Student: How does a nanobody grip a site that mixes exposed backbone, charged groups and greasy side chains? The target is a NUMOD4 motif from Enterobacteriaceae: MKFLPVVGWEGIYQVNECGDVISLPRVILRRDGTKQRFNGGPLKQFLNTNGYCVVRLSDASNGRREIARVHRLVQKHFYRILMVSPR

The starting nanobody, numbered sequentially, is: QVQLQESGGGLVQAGGSLRLSCAASGTNISIYVMGWYRQAPGKQREWVAGISSDGTTKYADFVKGRFTISRDNAKNTVFLQMNSLKPEDTAVYYCNRNGIPHGGSDGPWGKGTQVTVSS

Co-folded model of the target and the binder:
Amino acid sequence: MKFLPVVGWEGIYQVNECGDVISLPRVILRRDGTKQRFNGGPLKQFLNTNGYCVVRLSDASNGRREIARVHRLVQKHFYRILMVSPR
Amino acid sequence: QVQLQESGGGLVQAGGSLRLSCAASGTNISIYVMGWYRQAPGKQREWVAGISSDGTTKYADFVKGRFTISRDNAKNTVFLQMNSLKPEDTAVYYCNRNGIPHGGSDGPWGKGTQVTVSS
């Protein structure tokens, strides 16, 4: 299955139509001048309090963090979604 | 390729119990939210239960404490213990990775396992 960039997280995370979410390998330069290496790999998925499947996204280069619903990440690229209300 | 094989269904009298199993291959269930769904004839598939990668569980309101989802990550298998079964629980039961809406993806569904509860 084809992986595409998570919208707004290009270069950091990708998602496919089956809802697999991966972190890409990368190196960032920390504010103190040291390098931080990320090896990448699949993200663990969790149930939130509303019963949605989520992943935790972060960008250490700027401290950005987001808890994102997997179905919405898929929807932004793979659009032909039947509207099912997962509770 | 991801494959899901449900088993453990059957015919049971109201008030009875069944234990469903879902053996997965081609995916590591330990990192996913896994779920059980059901579909009765002429109805939409509906979510029954989910188990988070950290072991947290959630259930649809109609379960009312009668069902328990569990998993064995070493066997890559998910279970649904169903107690106090009612005729309205009659359906084909499916497991899958939870939270993925059907939307132009042919996401991997198994054949399901039939549960029939007689009054």
């Amino acid at each position: 299955m084809k992986f595409l960039p998570v919208v707004g997280w290009e270069g950091i995370y990708q998602v496919n139509e089956c809802g697999d979410v991966i972190s890409l390998p990368r190196v960032i330069l920390r504010r103190d001048g040291t390098k931080q290496r990320f090896n990448g790999g699949p993200l663990k998925q969790f149930l939130n309090t509303n019963g949605y499947c989520v992943v935790r996204l972060s960008d250490a280069s700027n401290g950005r963090r987001e808890i994102a619903r997997v179905h919405r990440l898929v929807q932004k690229h793979f659009y032909r979604i039947l509207m099912v209300s997962p509770r | 390729q991801v494959q899901l094989q449900e088993s453990g269904g059957g015919l049971v009298q109201a008030g009875g119990s069944l234990r469903l199993s879902c053996a997965a291959s081609g995916t590591n269930i330990s990192i996913y939210v896994m779920g059980w769904y059901r579909q009765a004839p002429g109805k939409q598939r509906e979510w029954v239960a989910g188990i988070s990668s950290d072991g947290t569980t959630k259930y649809a309101d109609f379960v009312k404490g009668r069902f328990t989802i569990s998993r064995d990550n070493a066997k890559n298998t998910v279970f649904l213990q169903m107690n106090s079964l009612k005729p309205e629980d009659t359906a084909v039961y499916y497991c899958n990775r939870n939270g993925i809406p059907h939307g132009g993806s042919d996401g991997p569904w198994g054949k399901g396992t039939q549960v029939t509860v007689s009054s």

Tutor: Every structure and outcome here is predicted by a model, with no binding measured. Initially, binder I31 and S53 hydrogen-bond to the backbone of target Q45, and binder S52 to that of target L47. Binder V33 rests against target Q45, F46, L47 and C53, while binder Y32 and R97 engage the charged target D20.

Student: What does I31->D do in CDR1?

Tutor: It is predicted to destabilize the complex. Aspartate keeps the backbone bond but trades packing against target P42 and K44 for a salt bridge with K44, which may not repay the lost nonpolar contact.

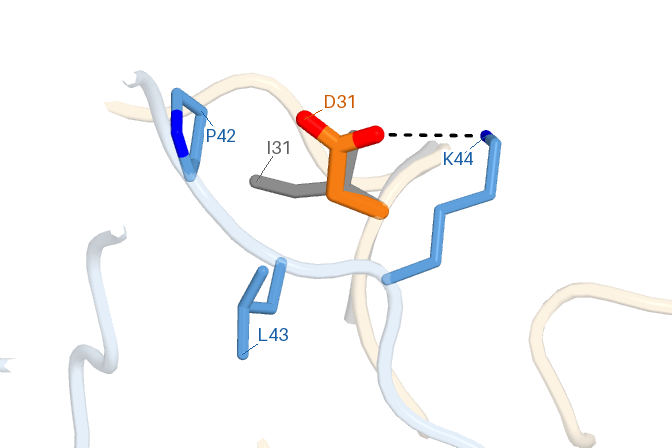
I31->D beside target P42 and K44, with the old side chain gray, the new orange and target residues blue. Here and below, any dashes link polar atoms that lie close in one sampled model; the text counts only contacts that most of the models share.

Student: And G104->L in CDR3?

Tutor: The score is essentially unchanged, so the parent stays. Leucine reaches target Y79 where glycine has no steady partner, but an added contact need not help.

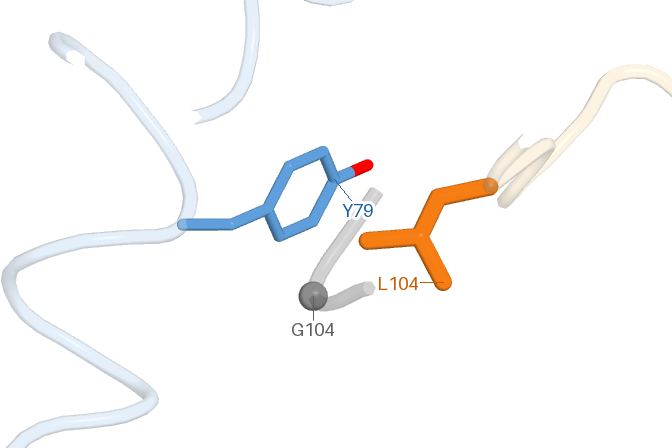
G104->L near target Y79, with the old binder laid onto the new pose.

Student: What about Y32->W with R97->I?

Tutor: A large predicted loss, with no reliable placement of the binder. The parent's hydrogen bond and salt bridge to target D20 depend on the groups removed, a plausible cause, though neither mutation is isolated.

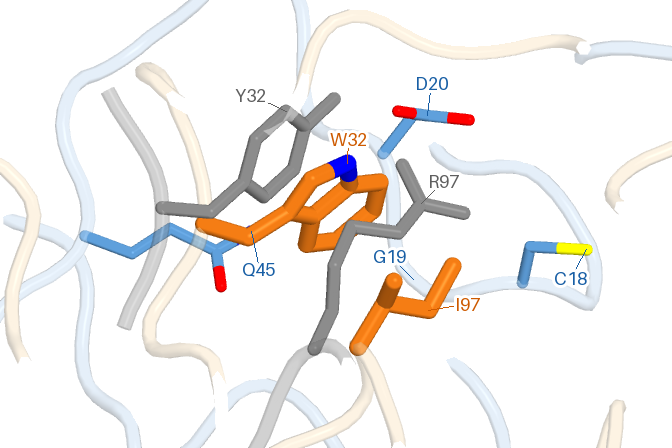
Y32->W and R97->I near target D20 and Q45.

Student: How does S53->N fare in CDR2?

Tutor: It is predicted to bind far worse. Asparagine still bonds to target Q45, but the backbone-to-backbone pairing disappears. It also meets target F46, which binder D54 lets go, suggesting that the larger side chain displaces the loop.

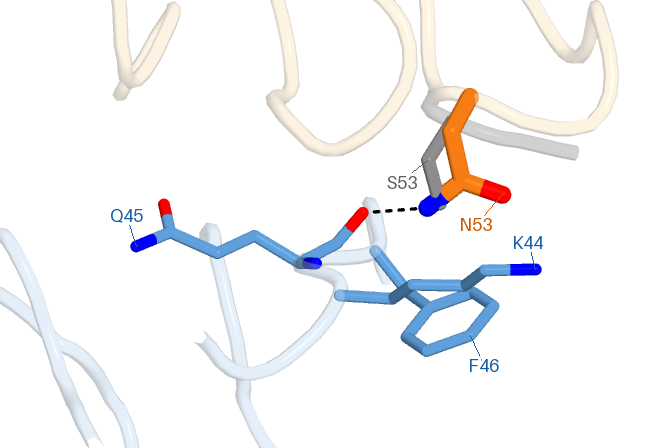
S53->N beside target Q45 and F46.

Student: Suppose a step combines D54->F and G103->E?

Tutor: That is far inferior by the score, and the binding arrangement becomes uncertain. In the parent, D54 touches target F46 and G103 has no regular partner. Either mutation could be responsible.

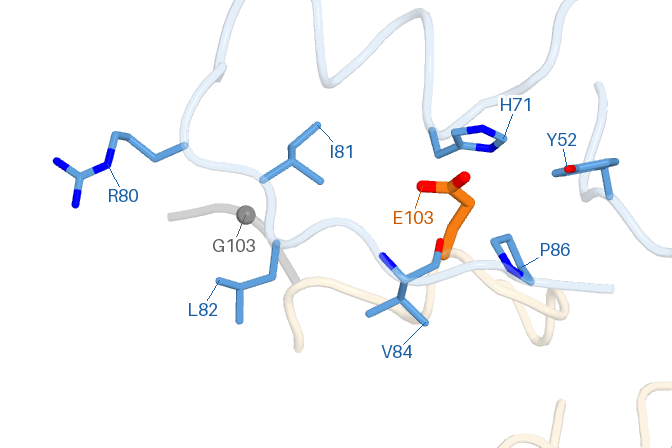
G103->E near target H71 and I81, with the variant laid onto the earlier pose.

Student: And I100->N?

Tutor: It is about neutral and is not kept. Isoleucine grazes target C18 and G19; in a shifted pose, asparagine meets target C53 and binder H102 meets target G51.

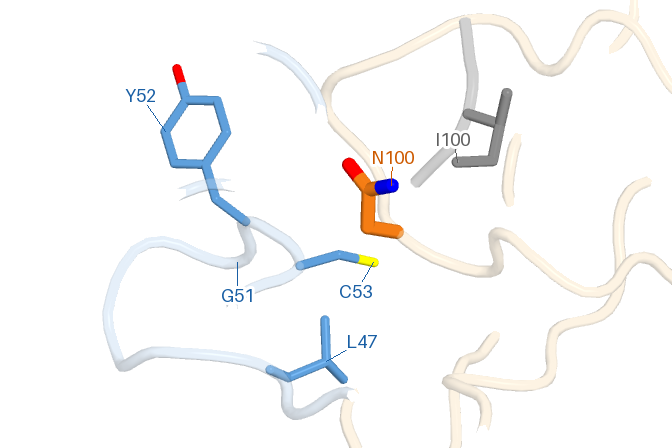
I100->N near target G51 and C53, with the old binder laid onto the new pose.

Student: What happens with D54->P?

Tutor: It is predicted to destabilize the complex greatly. Contact with target F46 survives, and binder I100 gains target Y52 and C53, but binder S52 and S53 each lose a hydrogen bond to target backbone. Proline's rigid ring probably distorts the turn.

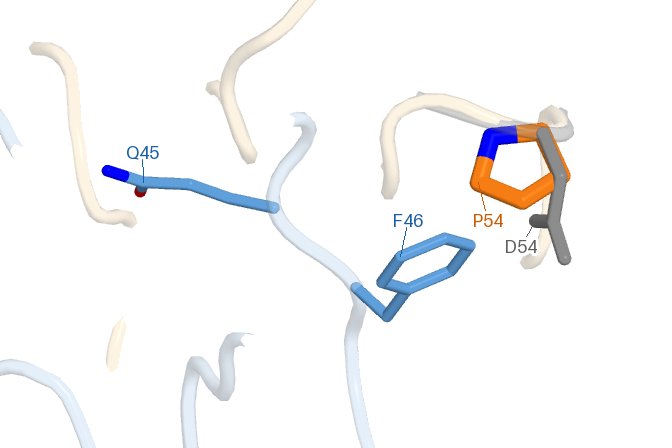
D54->P beside target Q45 and F46.

Student: What of S52->F?

Tutor: The predicted loss is large, and no trustworthy pose emerges. Serine lies against target L47 and bonds to its backbone, so an aromatic ring may not fit.

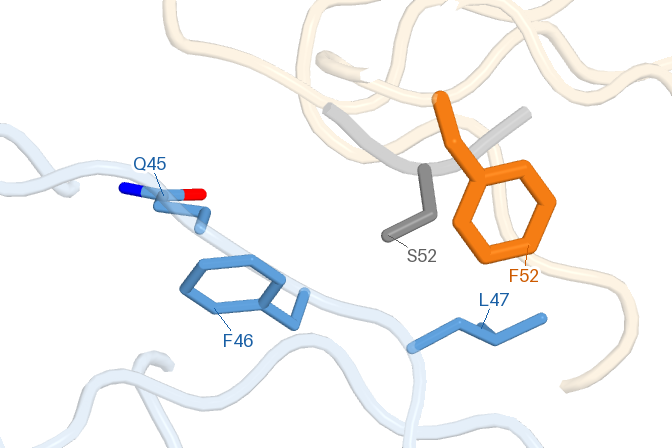
S52->F near target F46 and L47.

Student: And S52->G?

Tutor: That is predicted to stabilize the complex and becomes the parent. Glycine gives up the hydrogen bond and only brushes target Q45 and L47, while binder N98 gains a bond to the backbone of target C18. Taken with phenylalanine, this suggests that smallness matters more than the hydroxyl.

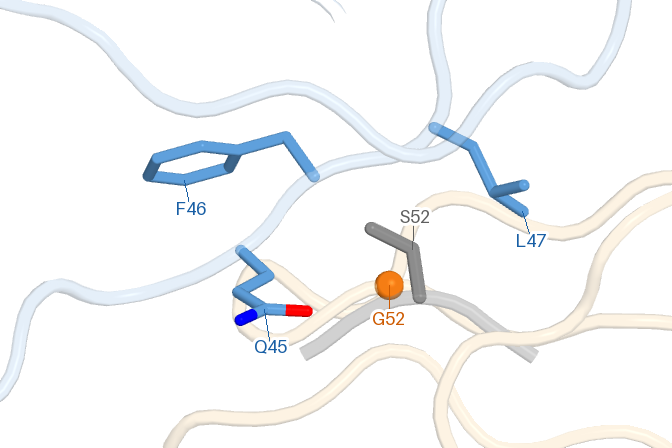
S52->G near target Q45 and L47.

Student: What does S53->L do?

Tutor: It is predicted to bind much worse, without a dependable pose. Leucine lacks serine's hydroxyl and may crowd the backbone pairing with target Q45.

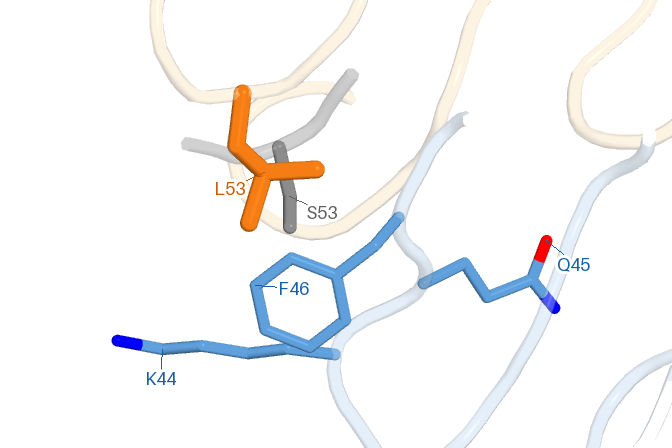
S53->L beside target Q45 and F46.

Student: How about I51->Y?

Tutor: It scores about level with the parent, which stays. Either residue merely skims target L47, and a new contact between binder I100 and target Y52 brings no evident benefit.

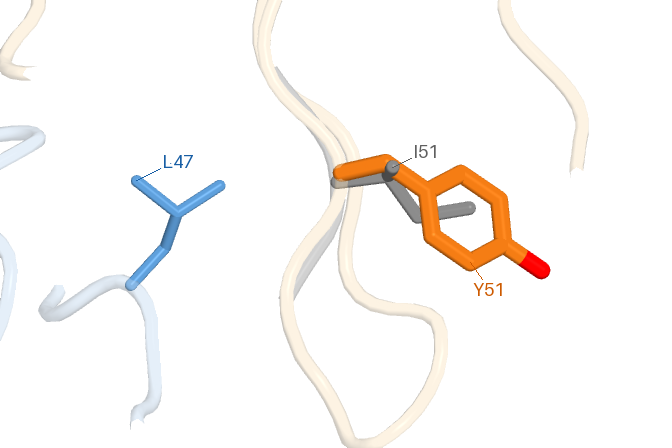
I51->Y near target L47.

Student: And G50->Y?

Tutor: This step is inferior by the score. Tyrosine presses against target L47, which glycine hardly reaches, but binder K58 loses its own contact there. The ring may simply displace a useful neighbour.

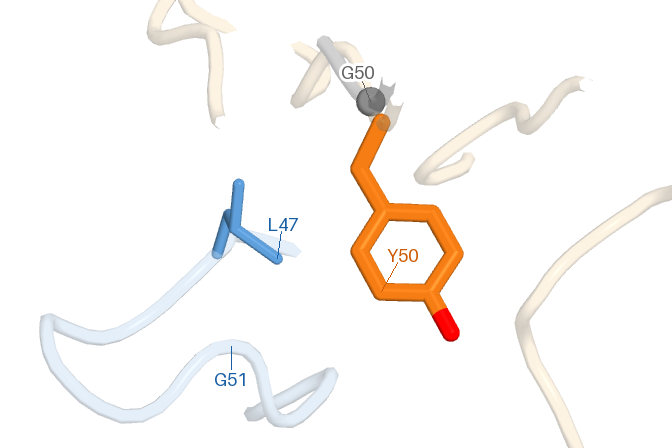
G50->Y near target L47 and G51.

Student: What follows from S53->V?

Tutor: A predicted loss. Valine touches target Q45 and F46, but both hydrogen bonds to Q45 vanish, and binder D54 leaves F46. Nonpolar contact seems a poor substitute for that pairing.

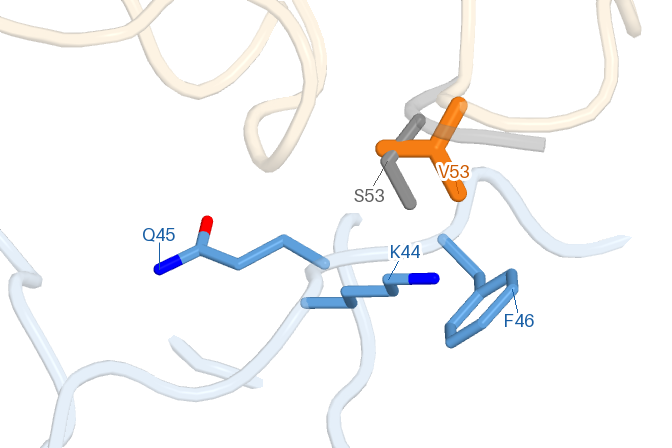
S53->V beside target Q45 and F46.

Student: What about N98->L in CDR3?

Tutor: It is superior by the score and is carried forward. Leucine forfeits the bond to target C18's backbone and scarcely reaches target C53. However, the pose shifts, with binder R97 now bonding to that backbone and binder I100 resting on C18. The benefit may therefore be indirect.

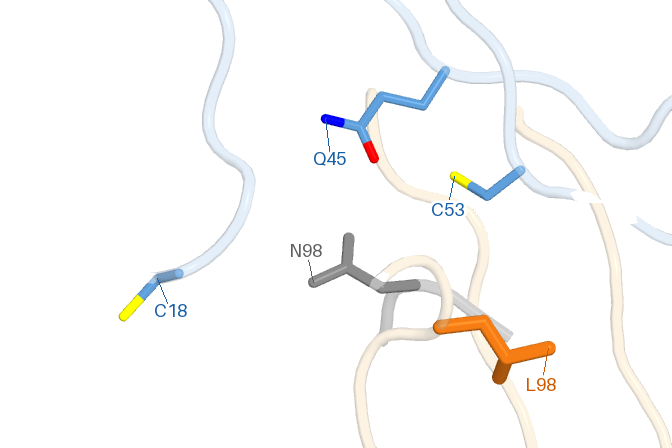
N98->L near target C18 and C53.

Student: And I31->W together with G50->V?

Tutor: The pair is predicted to bind far worse. Tryptophan retains isoleucine's contacts with target P42, K44 and Q45, and valine adds packing against target L47. The contacts do not explain the loss or single out either mutation.

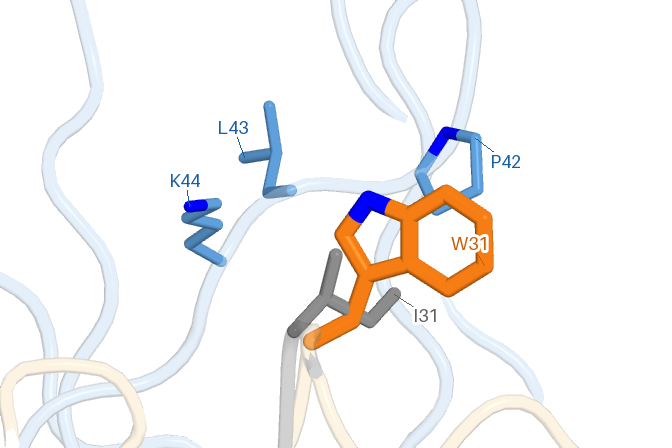
I31->W beside target P42 and K44.

Student: How do L98->Q and G99->L fare together?

Tutor: They give a predicted gain, and both are kept. Two marginal contacts become definite: binder Q98 bonds to the backbone of target G51, and binder L99 packs against target C53 and pairs with its backbone. As the pose shifts, binder R97 adds a bond to target Q45, binder Y32 leans on target D20, and binder I100 moves from target C18 to Y52. Satisfying more target backbone plausibly helps, though the credit cannot be divided.

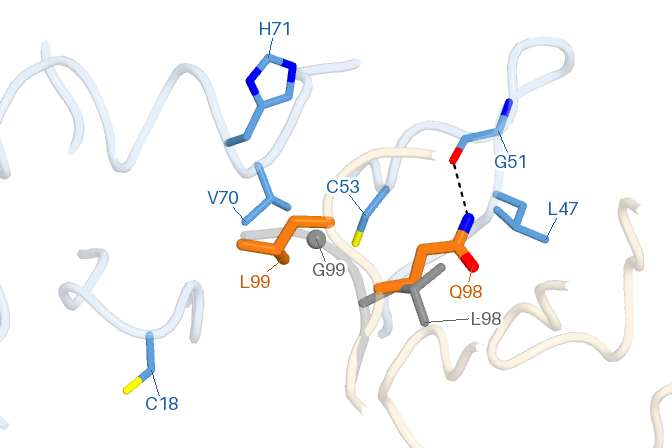
L98->Q and G99->L near target G51 and C53.

Student: Which design is best overall?

Tutor: The one carrying S52->G, N98->Q and G99->L, which has a confidently modelled interface and is predicted to bind far better than the start: QVQLQESGGGLVQAGGSLRLSCAASGTNISIYVMGWYRQAPGKQREWVAGIGSDGTTKYADFVKGRFTISRDNAKNTVFLQMNSLKPEDTAVYYCNRQLIPHGGSDGPWGKGTQVTVSS

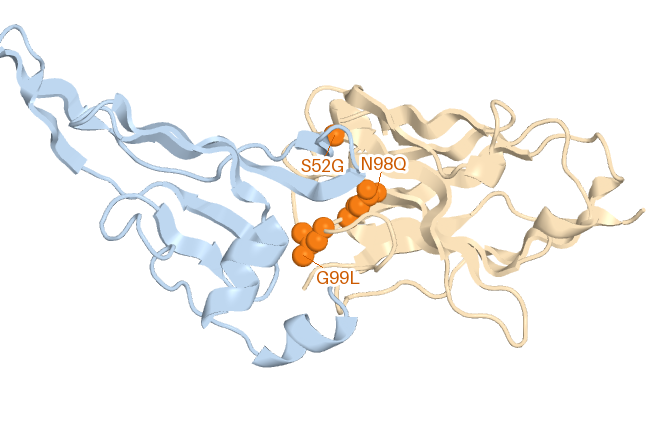
The final complex, with the target pale blue, the binder pale orange and side chains that differ from the start as orange spheres.

Student: So what does this target want from a binder?

Tutor: The predictions favor hydrogen bonds to its exposed backbone, with nonpolar packing alongside. In CDR1, that means isoleucine at 31 pairing with target Q45, and valine at 33 against target F46, L47 and C53. In CDR2, they favor glycine at 52, serine at 53 for its two bonds to target Q45, and aspartate retained at 54. Binder Y32 and R97 supply a hydroxyl and a positive charge for target D20. In CDR3, polar Q98 and nonpolar L99 are favored as a pair, engaging target G51 and C53, while binder I100 and P101 cover target Y52.

On the binder, the predictions argue against aromatic bulk at 50 or 52, larger residues at 53, proline at 54, aspartate at 31, and replacing both partners of target D20 at once.